# Side-chain substitutions in a minibinder against archaeal VapC

The target was an archaeal VapC ribonuclease, possibly represented by a single domain. Its binding site was largely helical, with acidic side chains set among hydrophobic and small polar ones.

Target sequence: MNRYIIDAYAWIEYLRGSEAGRRVKEVLEDERYKTYTCALTIAEVVSKVAREGRDPETAYDILTSNSEIIDVDHQLSLEAGLLHAEIRKRIKDFGLADAYVLASARRIDAKILTGDPHFKDFKEAIIIR

Starting minibinder sequence: MRLRPRGDATPEDERLAERAAEKVLRRPEEVTAEDVEALAMFMDFREASLFLFRNVPRDDRARFRELFREGKRAARRRLRRRR

Backbone model:
Amino acid sequence: MNRYIIDAYAWIEYLRGSEAGRRVKEVLEDERYKTYTCALTIAEVVSKVAREGRDPETAYDILTSNSEIIDVDHQLSLEAGLLHAEIRKRIKDFGLADAYVLASARRIDAKILTGDPHFKDFKEAIIIR
Amino acid sequence: MRLRPRGDATPEDERLAERAAEKVLRRPEEVTAEDVEALAMFMDFREASLFLFRNVPRDDRARFRELFREGKRAARRRLRRRR
Repeated sequence: MNRYIIDAYAWIEYLRGSEAGRRVKEVLEDERYKTYTCALTIAEVVSKVAREGRDPETAYDILTSNSEIIDVDHQLSLEAGLLHAEIRKRIKDFGLADAYVLASARRIDAKILTGDPHFKDFKEAIIIR
Repeated sequence: MRLRPRGDATPEDERLAERAAEKVLRRPEEVTAEDVEALAMFMDFREASLFLFRNVPRDDRARFRELFREGKRAARRRLRRRR
């Protein structure tokens, strides 16, 4: 089963209905794929939608009804922290949220749907535009 | 109308989706997973979920999330068989 994690950028593009979000739509609508969202990503999307003056409760409902949520446990936090520290040696603005997404992807053997160029050199990343 | 069809939507898909949409707008307490399936067969999941969650009663959001999961699952199976 092909597994995909959808990051905050990809969710925003999907919610906007943009061309960049078309790949997310394809993955969500195909029964052969299983889609996931890190719990931290929910907060990122809700915050951005609210700051844009849009409806954050609808965004929450869409994320949680269209994907499975990966909760943040203590071990995931350790893994994300170690990844973040290592990756920042060459990508100084690599975010902690990015590290959680990467750690989640490695835990469940998933690809990451993202538009964030920080992921361009990672084998897990599928860059959308 | 507010419903945007899939490229492969049929007239039957449209009739069922319009009936389901009327129920969402007028009688949300009667909405079932079959109604959500009808919406998802006619329009893509983004459009279907936006329509549903923009019209959900405040105290009914958790039930609508579950209805969408069920209806989406059913629609996904049927759409796959069309391909």

The site included target residues Y14–G17, much of the stretch from K25 to T35, and a helix spanning E57–N66. The 83-residue binder faced it mainly with helices 3 and 4. All structures and outcomes here came from computational prediction and may not reflect real binding. Each variant was compared with the baseline, the best design up to that point.

## F53Y and R61H

Binder F53, in helix 3, rested against target T58, D61 and S65, while R61, in helix 4, touched target E57 and formed a salt bridge with D61. With F53Y and R61H, predicted affinity was far lower than the baseline's. The variant could not be placed reliably. The added hydroxyl may have crowded the interface, or the shorter, mostly neutral histidine may have forfeited the salt bridge.

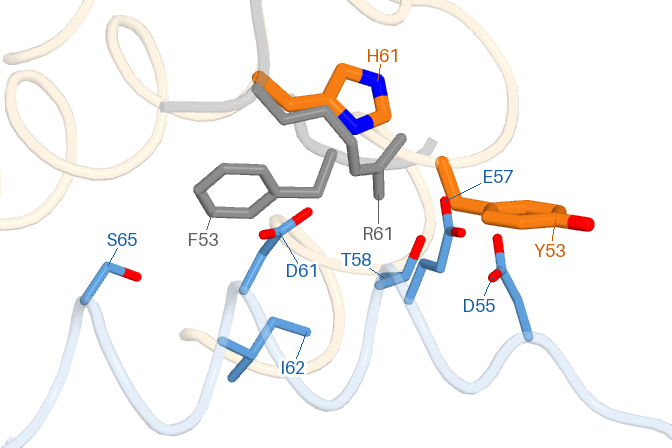
F53Y and R61H are overlaid on the baseline pose near target E57, T58, D61 and S65, with old side chains gray, new ones orange and target residues blue. Each close-up shows one of several predicted models, with close polar atoms joined by dashes; the text goes by what most predictions agree on, which may be fewer bonds.

## R61H, F68H and R77I

R61H recurred with two other helix 4 substitutions, at F68, which lay against target S65 and N66, and R77, which grazed target E31. According to the model, the combination greatly decreased binding. No dependable pose emerged. R61H was common to both variants so far, but was never isolated.

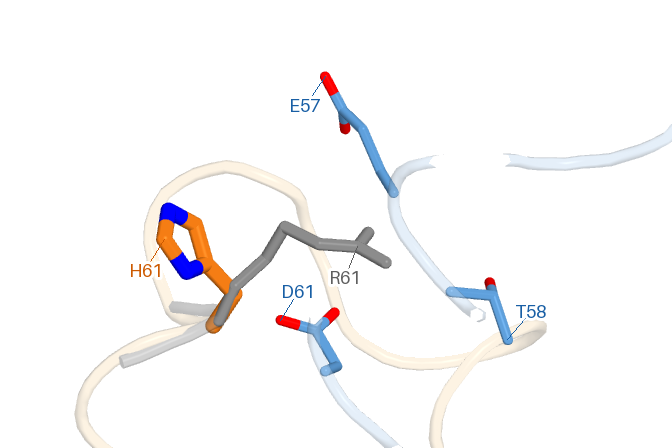
R61H is overlaid on the baseline pose beside target E57, T58 and D61.

## F64A and R80A

In helix 4, binder F64 had no persistent target contact, and R80 formed a salt bridge with target E31. Carrying F64A and R80A, the binder was improved in predicted binding and became the baseline. A80 still touched E31, and A64 remained off the interface. Binder F53 shifted from target T58 to I62, and K72 settled against N66, while S49 left I62 and R46 lost a hydrogen bond to R16. The E31 salt bridge was thus dispensable here. Alanine's preference for helices may have helped, though neither substitution could be credited alone.

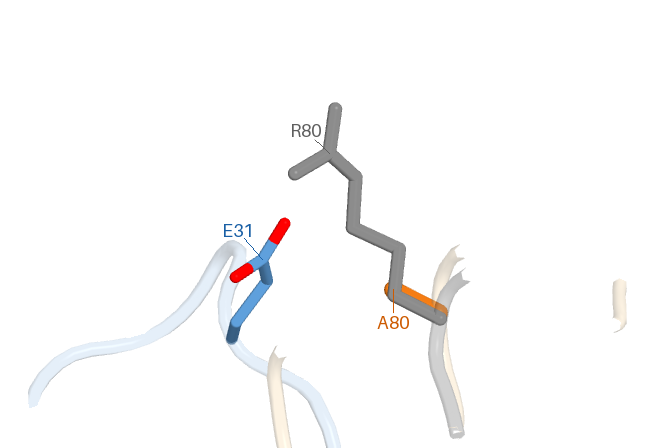
R80A is shown beside target E31.

## R58F and A80E

Binder R58, in helix 4, was paired with target E57, and A80 touched target E31. The predicted affinity of the R58F/A80E variant was much lower, and its pose was uncertain. Phenylalanine could not preserve the salt bridge, and glutamate probably brought a repelling charge near E31.

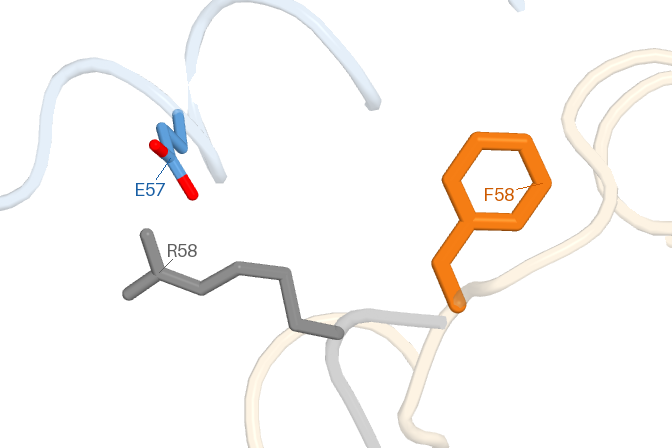
R58F is overlaid on the baseline pose next to target E57.

## F68Y and K72R

Binder F68 contacted target S65 and N66, and K72, a helical turn along, touched N66 and hydrogen-bonded to its backbone. In the model, F68Y with K72R left binding essentially unaffected, so the baseline was retained. Y68 kept the ring contacts and added a hydrogen bond to N66. R72 added bonds to the N66 side chain and the target L28 backbone. The new bonds may merely have repaid the cost of stripping water from polar groups.

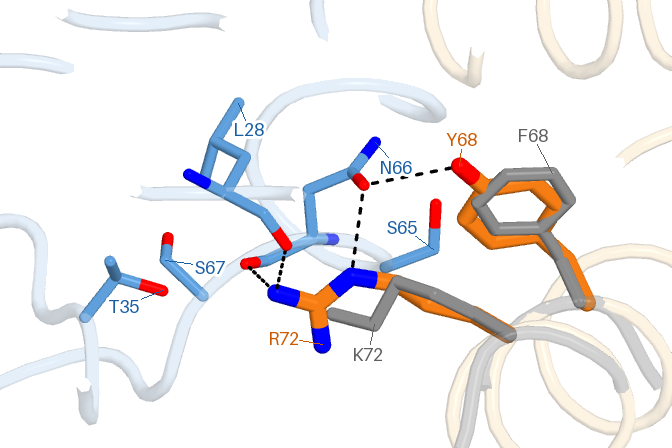
K72R and F68Y are shown with target L28, T35, S65 and N66.

## F53V and F68Q

Binder F53 covered target D61, I62 and S65, and F68 covered S65 and N66. With F53V and F68Q, the binder was severely impaired in predicted binding. No convincing complex was modelled, plausibly because neither a short valine nor a polar glutamine could replace a broad ring against the target helix.

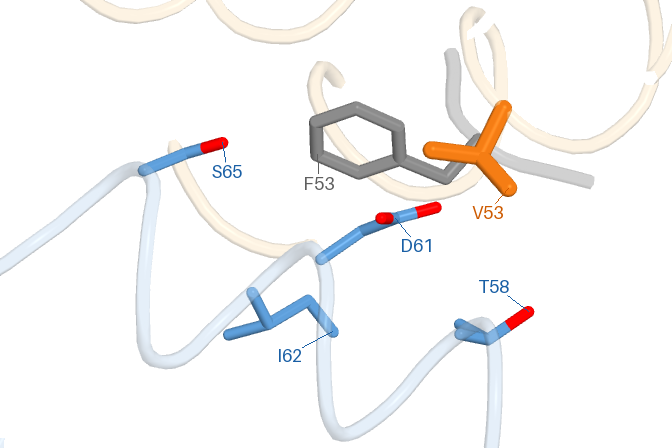
F53V is shown opposite target T58, D61, I62 and S65.

## F53L and R65I

F53L replaced the same ring, and R65I replaced a helix 4 arginine that lay along target Y60, D61 and S65 and formed a salt bridge with D61. Computed affinity was far below the baseline's. The binding mode was unresolved. Leucine preserved hydrophobicity but not flatness, and isoleucine offered D61 no charge, so either could have been responsible.

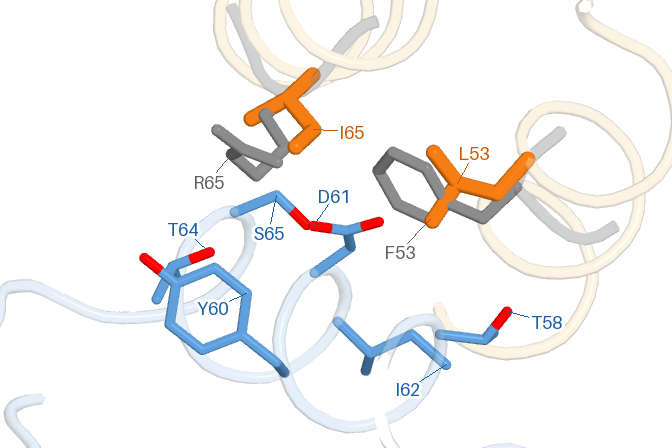
R65I and F53L are shown with target Y60, D61, I62 and S65.

## R61I and R65E

Binder R61 and R65 both formed salt bridges with target D61, and R61 also hydrogen-bonded to T58. According to the model, R61I with R65E sharply decreased binding and left no trustworthy pose. The likely cause was that D61 lost both partners and faced a like charge instead.

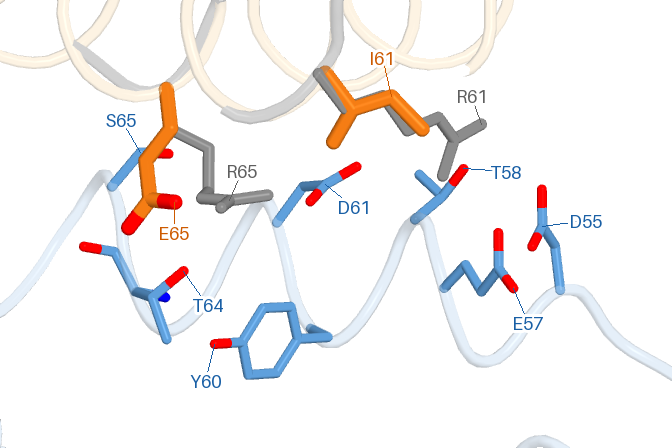
R65E and R61I are overlaid on the baseline pose near target E57, T58, Y60 and D61.

## R6N, K72N and R77W

Binder R6, in a loop, paired with target E29, K72 bonded to the target N66 backbone, and R77 brushed E31. Carrying R6N, K72N and R77W, the binder was greatly impaired in predicted binding. It could not be positioned with confidence. The asparagines may have been too short for the old contacts, and all three substitutions removed positive charge facing an acidic target.

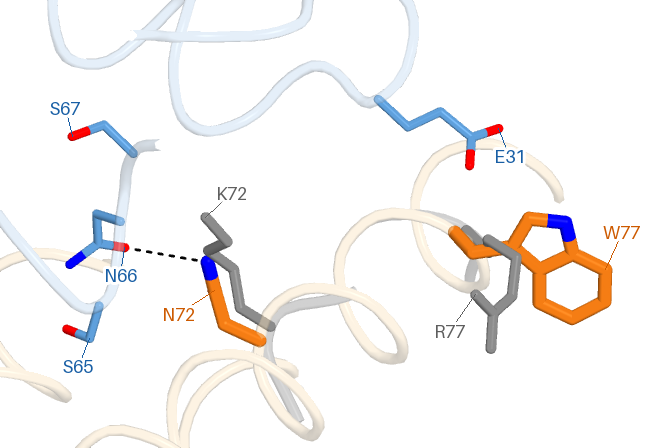
K72N and R77W are shown with target E31, S65 and N66.

## R65K and R77L

Binder R65 spanned target Y60, D61 and S65, whereas R77 only skimmed E31. The R65K/R77L variant had lower predicted affinity than the baseline. K65 kept the D61 salt bridge and gained a hydrogen bond to target T64 but lost Y60, and L77 made no lasting contact. Binder K72 also moved its backbone bond from target N66 to S65. Arginine's flat guanidinium group may have mattered at position 65 beyond its charge, although R77L could have contributed.

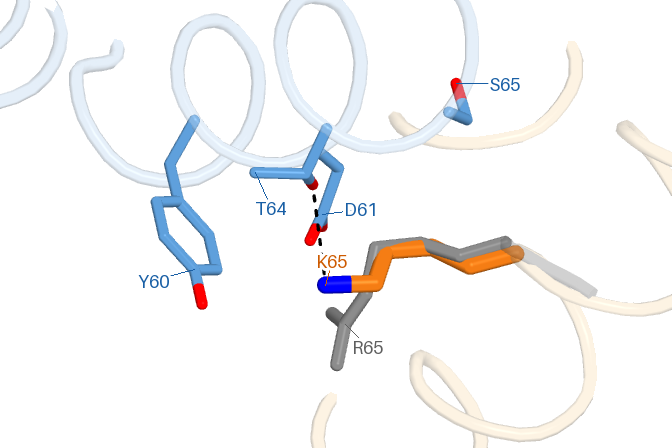
R65K is shown among target Y60, D61, T64 and S65.

## R46M and F68Y

Binder R46, in helix 3, touched target Y14 and G17 and hydrogen-bonded to the backbones of Y14 and L15, while F68 lay on S65 and N66. In the model, R46M with F68Y strongly decreased binding. M46 retained contact with Y14 and its own main-chain bond there, but lost the side-chain bonds. Y68 again bonded to N66. Since F68Y had been tolerated alongside K72R, suspicion fell on methionine, which cannot donate side-chain hydrogen bonds to backbone carbonyls.

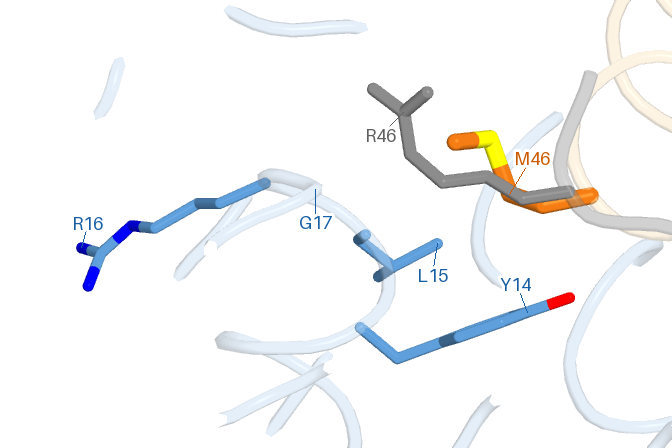
R46M is shown beside target Y14, L15, R16 and G17.

## F45Q, R69S and R76K

Binder F45, in helix 3, nestled against target L28 and E29. In helix 4, R69 bonded to the target T64 backbone and touched S65, and R76 lay across E29 and E31 and bonded to the Y33 backbone. With F45Q, R69S and R76K, the binder was heavily impaired in predicted binding. No reliable pose remained, and the loss could not be apportioned between the ring and the arginines.

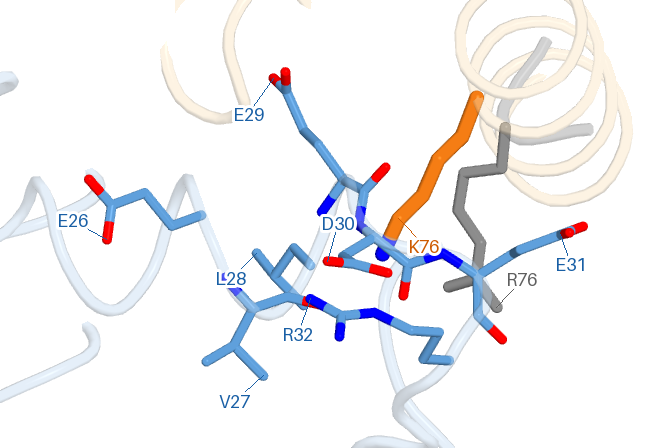
R76K is overlaid on the baseline pose along target residues E26 to R32.

## F45R and A80H

Binder F45 contacted target L28 and, partly through a main-chain hydrogen bond, E29, while A80 touched E31. Predicted affinity with F45R and A80H was far lower, and the placement was ambiguous. Like the earlier glutamine, arginine probably suited the hydrophobic surface at L28 poorly, though the bulkier H80 was not excluded as a cause.

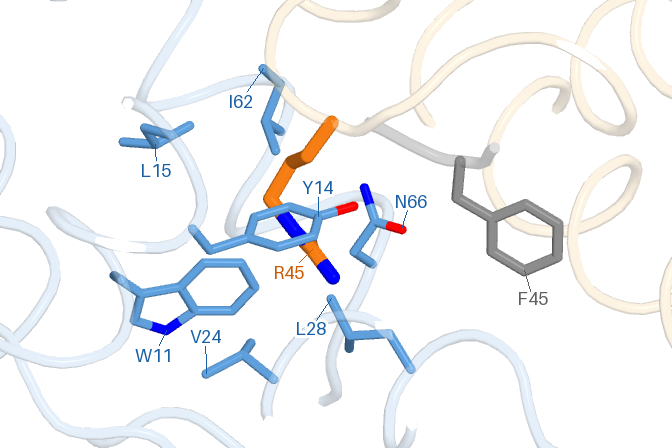
F45R is overlaid on the baseline pose near target Y14, L15, L28 and I62.

## R46M and R58H

Binder R46 bonded to the backbones of target Y14 and L15, and R58 paired with target E57. According to the model, R46M with R58H greatly decreased binding. M46 touched Y14 and L15 but again lacked side-chain hydrogen bonds, and H58 reduced the salt bridge to a hydrogen bond. This second large loss with R46M suggested that nonpolar contact could not replace the arginine's bonds.

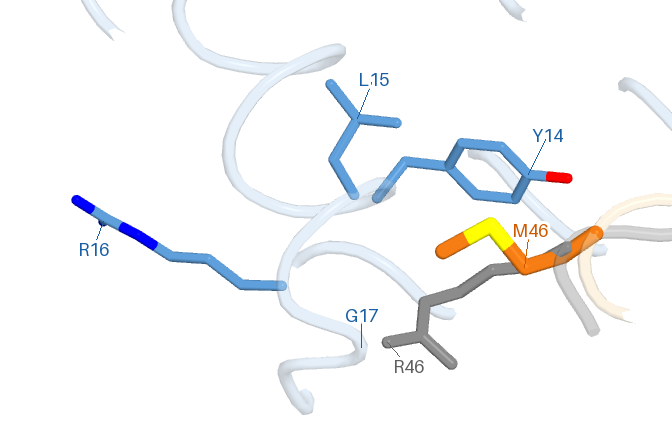
R46M is shown against target residues Y14 to G17.

## L50I and K72R

Binder L50, in helix 3, leaned on target I62, and K72 contacted N66. Carrying L50I and K72R, the binder was improved in predicted binding and became the baseline. I50 only grazed I62, while R72 hydrogen-bonded to target T35, N66 and the L28 backbone. Linking these separate segments may have helped. However, K72R had brought no gain with F68Y, when the T35 bond was absent, so the credit could not be assigned to it alone.

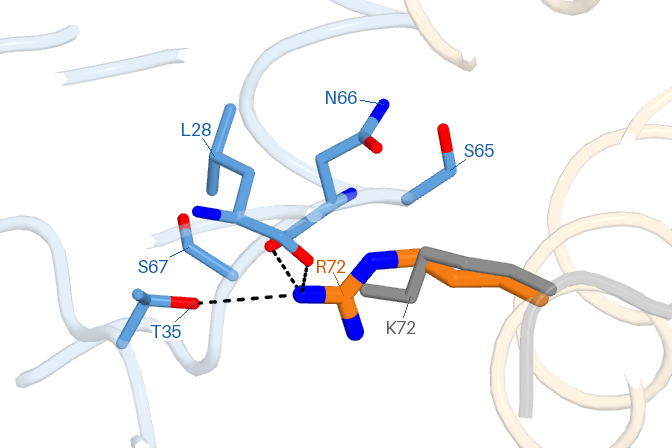
K72R is shown with target L28, T35, S65 and N66.

## R4P, E14R and G71A

Binder R4 in a loop, E14 in helix 1 and G71 in helix 4 all lacked persistent target contacts. With R4P, E14R and G71A, predicted affinity was higher, and all three were carried forward. The new residues also stayed off the target, and R72 lost its bond to the target N66 side chain, so contacts did not explain the gain. Proline and alanine may have stiffened the binder.

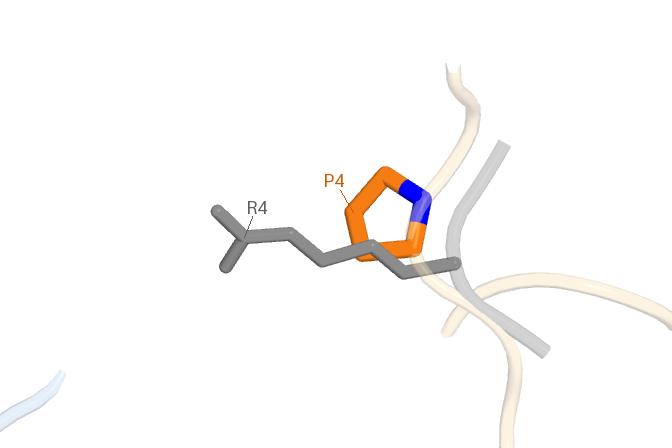
R4P is shown with no target residue close enough to be drawn.

## F68L and L79K

In helix 4, binder F68 rested on target S65 and N66, and L79 lightly touched E29. In the model, F68L with L79K sharply decreased binding, and no credible pose was obtained. Together with the histidine and glutamine variants, this suggested a need for a large aromatic ring at position 68, although L79K may also have been costly.

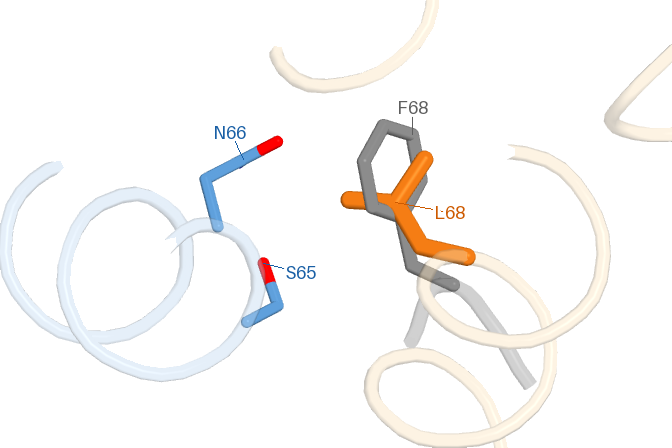
F68L is shown beside target S65 and N66.

## The final design and the requirements of the site

The best design carried R4P, E14R, L50I, F64A, G71A, K72R and R80A. It was predicted to bind far better than the starting design, with a confidently modelled interface.

Final sequence: MRLPPRGDATPEDRRLAERAAEKVLRRPEEVTAEDVEALAMFMDFREASIFLFRNVPRDDRARARELFREARRAARRRLARRR

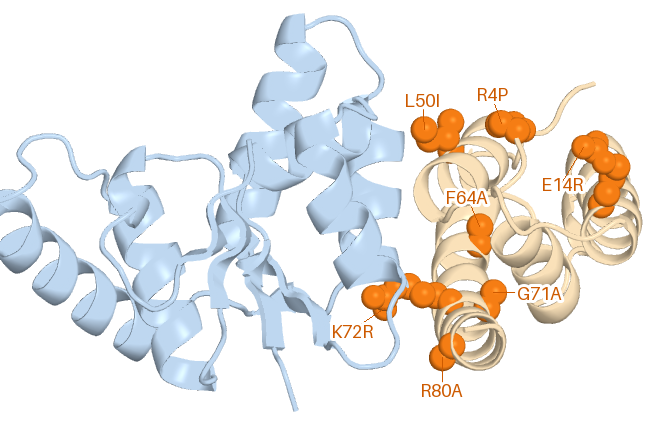
The final complex is shown with the target pale blue, the binder pale orange and substituted side chains as orange spheres.

Because substitutions always came in groups, preferences at single positions remained inferences. The predictions favored binder arginines at 58, 61 and 65 against target E57 and D61, and at 46 for hydrogen bonding to the target backbone near L15. They also supported keeping R6, R69 and R76, with arginine at 72 reaching target L28, T35 and N66. Phenylalanine was favored at binder 45 against target L28, at 53 against D61 and S65, and at 68 against S65 and N66, where tyrosine appeared tolerable. Alanine sufficed at 80. The predictions disfavored replacing these rings with aliphatic or polar side chains, shortening or neutralizing the central arginines, and placing acidic residues opposite target D61 or E31.